# Nanobody variants against an NYN domain-containing protein

Target, an NYN domain-containing protein: MAKRCTLLMDSDVHGPPSWPVALEVVRSEGSLVSASIFIAEGTGFTMDTDWGKRLQELGIEPKVVPAKEASIELCAEAMRLVMEEDVNVVCLAVKEDDFATLSQKLRTAGNTAGKQFSILEIGSLGDS

Starting nanobody, numbered sequentially along the chain: QVQLVESGGGSVQPGGSLRLSCVVSGYTFSVSYMGWFRQVPGKGLEWVSGIIRISGIKYYADSVKGRFTISQDNAKNTVYLQMNSLKPEDTAMYYCAALLYAIAGGIYQPYWGKGTQVTVSS

All structures and outcomes here were computed, and nothing was measured at the bench.

## Trial 1: V31Q and Y59L

The nanobody carrying V31Q and Y59L was predicted to bind far better than the starting design, and became the reference.

In CDR1, V31 had made no steady contact, whereas the longer, polar Q31 hydrogen-bonded to target E29. In CDR2, L59 still rested against target E24 but lacked the hydrogen bond Y59 had made. Binder W47 and I52 gained contacts with target V21 and V25, respectively. The new bond to E29 plausibly helped, though this pair alone could not apportion the credit.

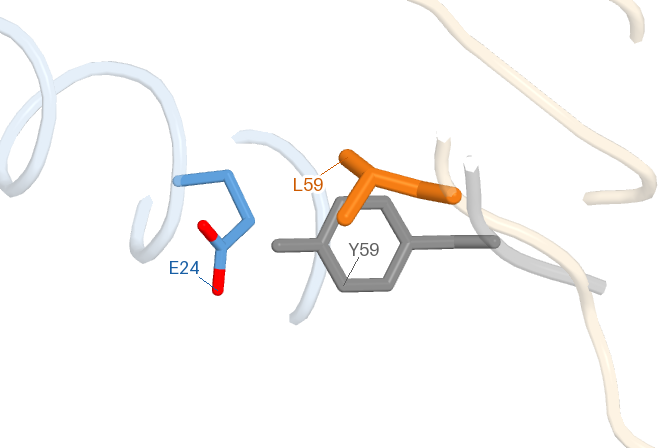
Y59L beside target E24, with the old side chain in gray, the new one in orange and the target in blue. These views use one predicted model apiece and draw its polar contacts as dashes; the discussion ignores those that don't recur across predictions.

## Trial 2: L99Y and I107H

With L99Y and I107H, binding was expected to fall far below the reference.

In CDR3, L99 had lain against target G123 and L125, and I107 against target E121. The variant could not be placed reliably, so its contacts were unknown. Tyrosine may have been too bulky beside the target loop, although histidine could also have contributed.

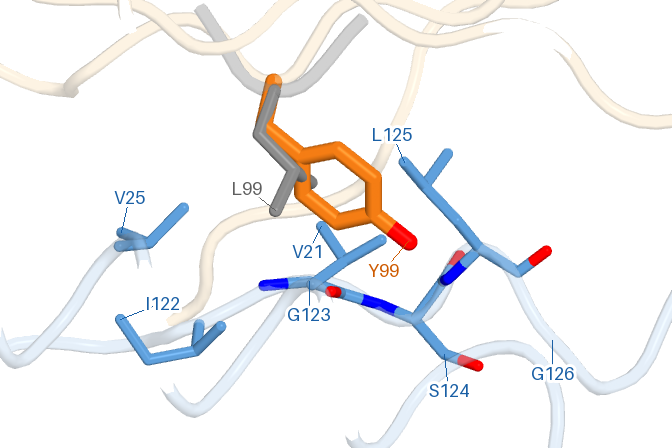
L99Y overlaid on the reference pose, near target V21, G123 and L125.

## Trial 3: L59R and Y108K

Predicted binding after L59R and Y108K was much weaker.

The ring of binder Y108 had contacted target V25, E29 and I122. It also hydrogen-bonded to E29, while its backbone paired with target E121 and G123. Both replacements put positive charge near target glutamates (L59 had touched E24), yet no dependable complex emerged. Charge complementarity perhaps could not make up for losing a broad aromatic surface.

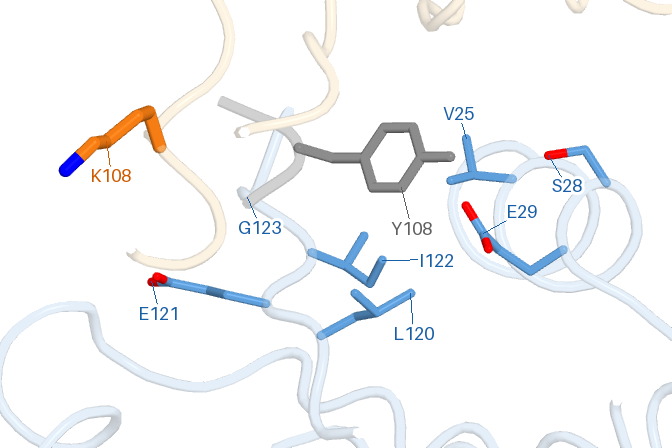
Y108K overlaid on the reference pose, among target V25, E29 and I122.

## Trial 4: Y101F and Y108F

The modelled effect of Y101F and Y108F was to weaken binding sharply.

Each replacement removed only a hydroxyl, but the binding mode became uncertain. Binder Y101 had merely grazed target L120, so losing the hydrogen bond from Y108 to target E29 seemed the likelier cause.

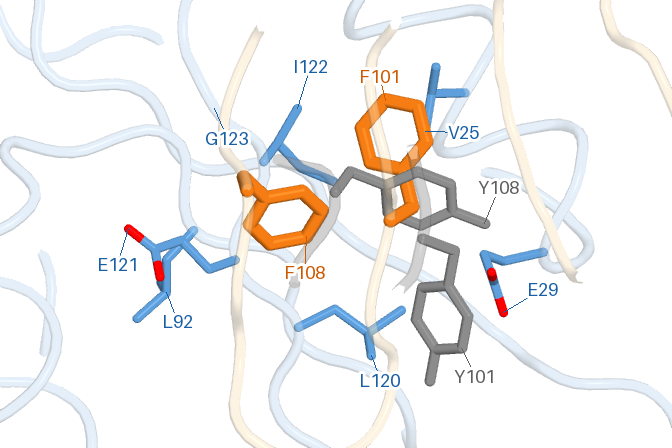
Y108F and Y101F overlaid on the reference pose, with target V25, E29 and L120.

## Trial 5: A97S and Y101N

The variant with A97S and Y101N fell well short of the reference in predicted binding.

Binder S97 touched target L125 just as alanine had, and position 101 exchanged a marginal contact with target L120 for one with E29. These contacts did not explain so large a drop. A polar hydroxyl against leucine was one possible cost.

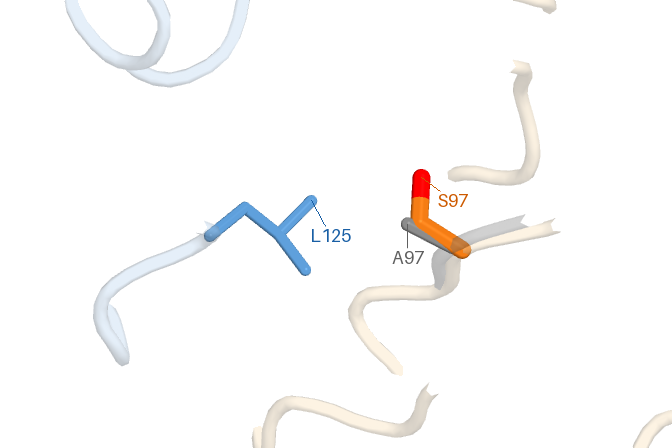
A97S next to target L125.

## Trial 6: G106F and I107R

With G106F and I107R in place, binding was expected to stay about level, and neither replacement was kept.

Binder F106 preserved the backbone hydrogen bond to target E121 and added contact with target L120. R107 stayed against E121 and formed a salt bridge with it. The extra contacts brought no clear benefit, perhaps because desolvating the charges and ordering larger side chains offset them.

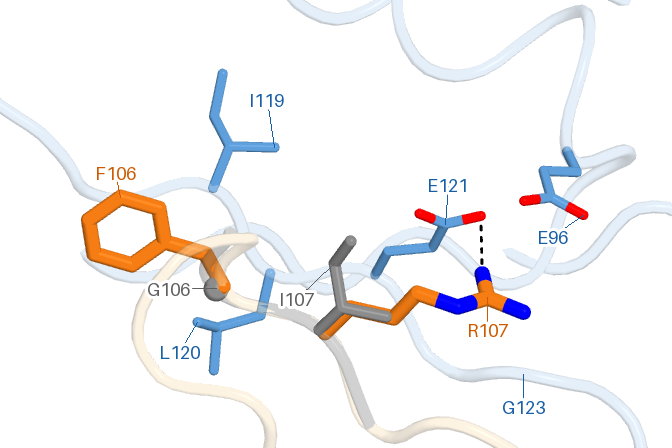
G106F and I107R near target E96, L120 and E121.

## Trial 7: A97M and L99E

Computed binding after A97M and L99E was far weaker.

Binder A97 and L99 had both bordered target L125, and the variant had no trustworthy pose. Methionine may have overfilled the space available to alanine, while glutamate would have brought a charge into nonpolar surroundings.

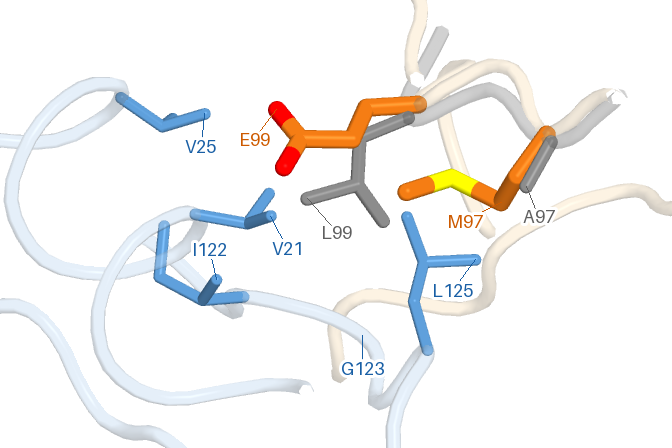
L99E and A97M overlaid on the reference pose, near target V21, G123 and L125.

## Trial 8: Y33W and I107T

Together, Y33W and I107T strengthened predicted binding, and this variant became the reference.

In CDR1, W33 retained the tyrosine's contacts with target V21, V25 and L125, and added packing and a hydrogen bond with E24. Indole suited this spot, offering a hydrophobic face and an NH donor. Binder T107 remained against target E121 and gained a hydrogen bond that isoleucine's side chain could not make. Binder F37, I52 and P110 also picked up target V21, S28 and S124, respectively.

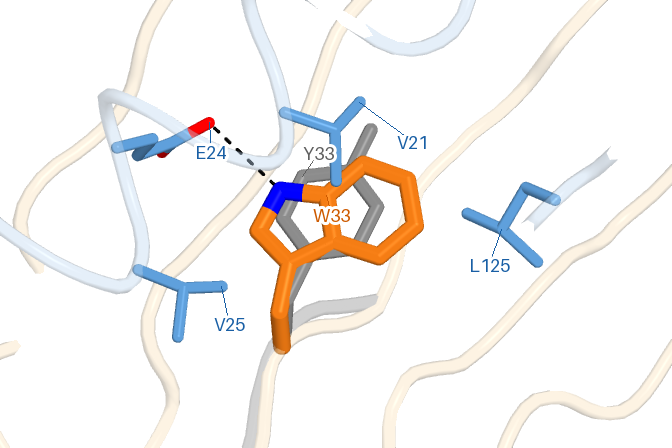
Y33W among target V21, E24, V25 and L125.

## Trial 9: L59Y

The nanobody carrying L59Y was predicted to outperform the reference, and took its place.

The restored tyrosine lay against target E24, though without its original hydrogen bond. Nearby packing shifted, with binder W47 gaining E24 while W33 and I52 stopped leaning on it. The broader ring may have seated the target helix better. This result also suggested that V31Q had driven the gain in trial 1.

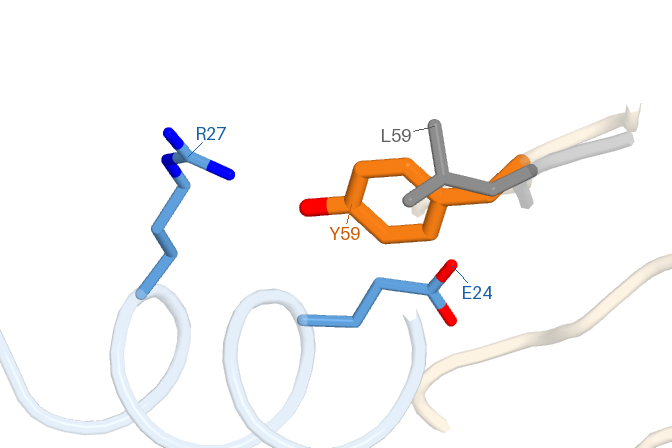
L59Y beside target E24 and R27.

## Trial 10: L99F and G106F

Once L99F and G106F were introduced, binding was expected to drop steeply.

Binder L99 had fitted against target V21, G123 and L125, and the variant's position could not be established. Since G106F had been tolerated alongside I107R, suspicion fell on L99F, whose rigid ring may have crowded the site.

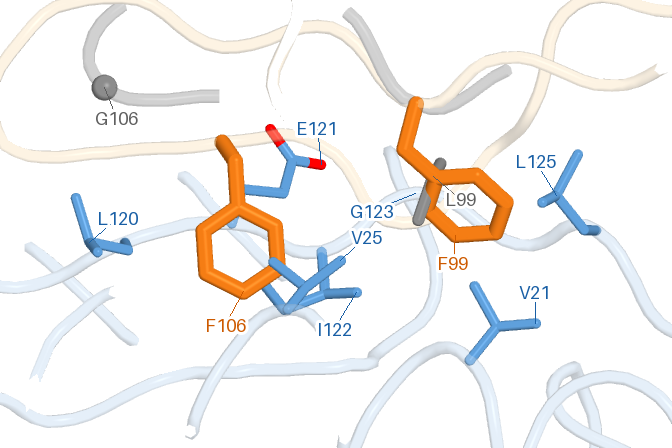
L99F and G106F overlaid on the reference pose, with target V21, L120, E121 and L125.

## Trial 11: T107R and P110L

Modelled binding after T107R and P110L was much poorer.

Binder T107 had hydrogen-bonded to target E121, and P110 had sat along target G123, S124 and L125. No reliable arrangement was found for the variant. Proline may have held CDR3 in shape against that loop, but its loss could not be separated from the threonine's.

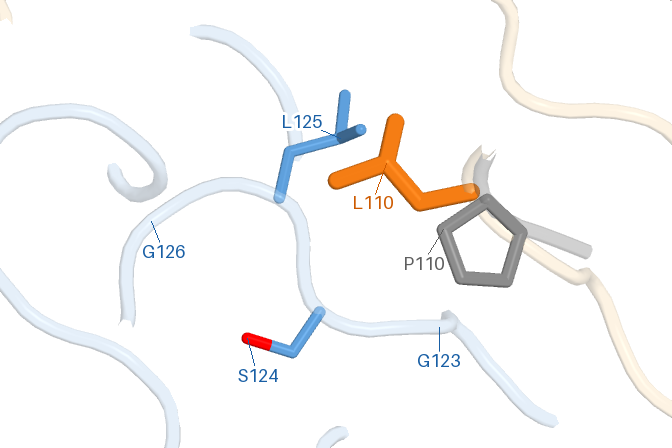
P110L overlaid on the reference pose, along target G123, S124 and L125.

## Trial 12: Y101N and Y108K

The predicted effect of Y101N and Y108K was a severe loss of binding.

Binder Y101 had only brushed target L120, whereas Y108 had bridged target V25 and E29 on the helix and I122 on the strand. As in trial 3, a variant with K108 could not be placed confidently. That pointed toward the lysine, although Y101N had also appeared in an unfavorable pair.

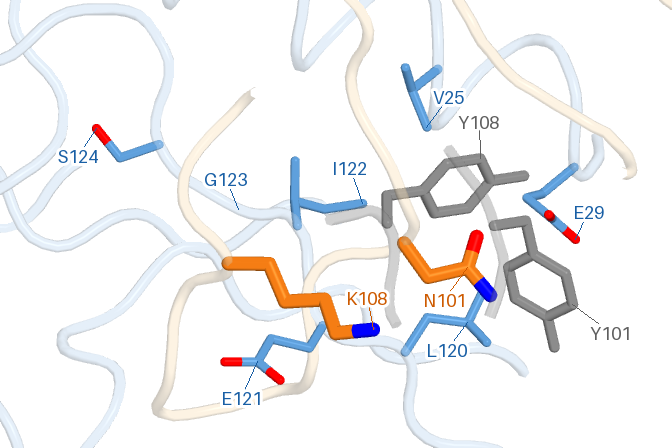
Y108K and Y101N overlaid on the reference pose, near target V25, E29, L120 and I122.

## Trial 13: L100A

The L100A variant roughly matched the reference in predicted binding and was not carried forward.

Neither leucine nor alanine at this CDR3 position touched the target consistently. Unlike neighboring L99, the side chain seemed to contribute little to the interface.

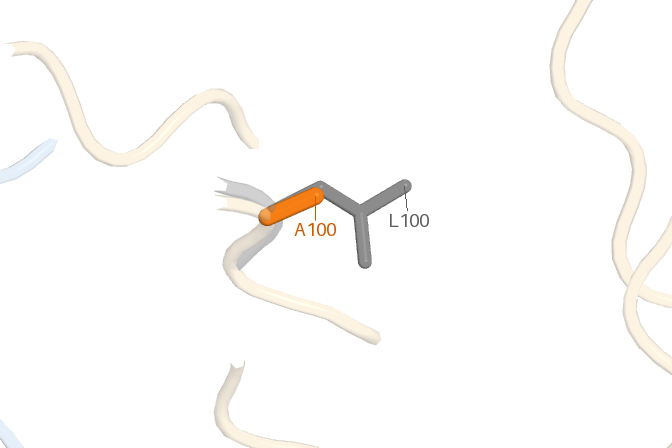
L100A, with no target residue close enough to draw.

## Trial 14: G50Y and Y59F

With G50Y and Y59F, binding was expected to decrease greatly.

In CDR2, G50 had been just within reach of target E24, and Y59 had rested on it. The new contacts were too uncertain to interpret. A tyrosine in glycine's place could have collided with the helix, and removing the Y59 hydroxyl may have added to the cost.

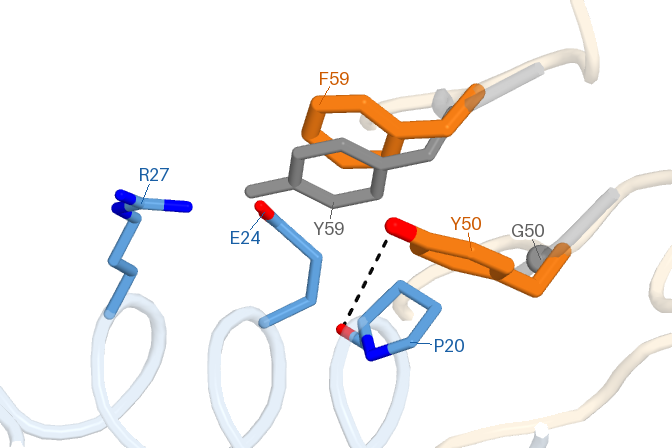
G50Y and Y59F near target P20, E24 and R27.

## Trial 15: I52T and Y108F

Predicted binding after I52T and Y108F was far weaker.

Binder I52 had contacted target S28, and F108 could not supply the tyrosine's hydrogen bond to target E29. No convincing complex resulted. Both pairs containing Y108F had thus fared badly, suggesting that the hydroxyl mattered without isolating its effect.

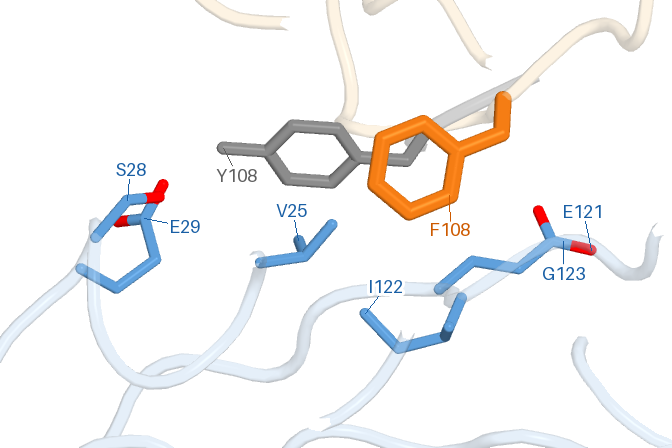
Y108F among target V25, S28, E29 and I122.

## Trial 16: W33Y

On its own, W33Y weakened modelled binding, so the reference kept tryptophan.

Binder Y33 still covered target V21, V25 and L125, but the hydrogen bond to E24 disappeared, as did binder P110's contact with target S124. This reversal supported a contribution from W33 in trial 8, probably through that hydrogen bond.

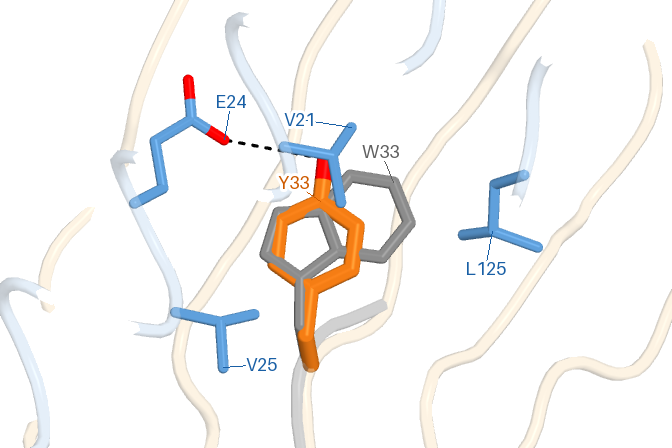
W33Y with target V21, E24, V25 and L125.

## Trial 17: I52S and T107R

The nanobody carrying I52S and T107R was predicted to underperform the reference by a wide margin.

Binder S52 scarcely reached target S28, which isoleucine had contacted. R107 traded threonine's hydrogen bond for a salt bridge with target E121 and also touched E96, while binder Y108 lost target I122. Arginine had been tolerated in trial 6, so reduced packing at position 52 was a plausible cause, though this time arginine had displaced threonine rather than isoleucine.

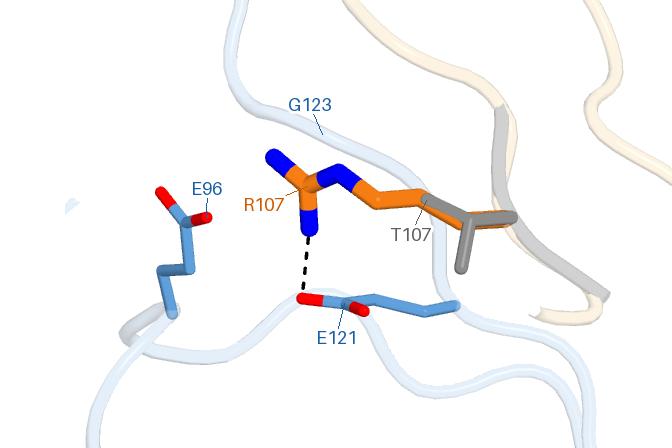
T107R near target E96, E121 and G123.

## The best design and what the predictions favored

The best design came from trial 9. It carried V31Q, Y33W and I107T, with Y59 restored, and was predicted to bind far better than the start.

Final sequence: QVQLVESGGGSVQPGGSLRLSCVVSGYTFSQSWMGWFRQVPGKGLEWVSGIIRISGIKYYADSVKGRFTISQDNAKNTVYLQMNSLKPEDTAMYYCAALLYAIAGGTYQPYWGKGTQVTVSS

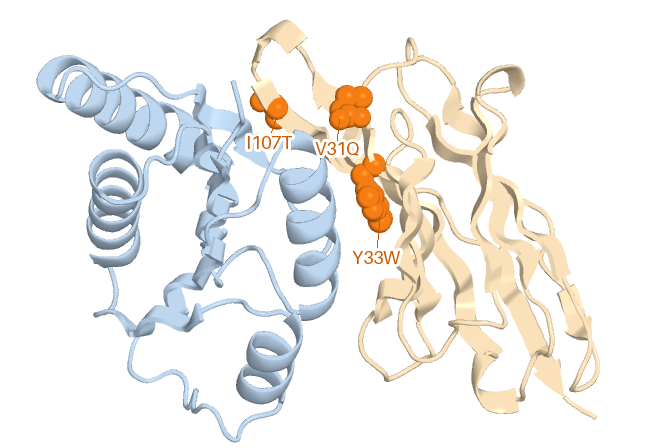
The final complex, with the target in pale blue, the binder in pale orange and side chains that differ from the start as orange spheres.

The predictions favored hydrophobic cover over target P17, V21, V25 and L125. Binder framework residues F37, L45, W47 and W112 supplied it together with W33, a small A97, an aliphatic L99 and P110. Beside the target helix, tyrosine was preferred to leucine at binder position 59.

Around that core, the favored designs met the target's glutamates with neutral hydrogen-bond donors: W33 for E24, T107 for E121, and Y108 for E29. Q31 probably helped too, although its bond to E29 was not evident in the final complex. The backbones of binder G106 and Y108 paired with the target around E121.

With the caveat that most replacements came in pairs, the predictions argued against bulky or polar replacements at binder positions 97 and 99, a large residue at 50, a smaller polar one at 52, and giving up Y108 or P110. Adding positive charge near the target's glutamates never produced a variant with better predicted binding.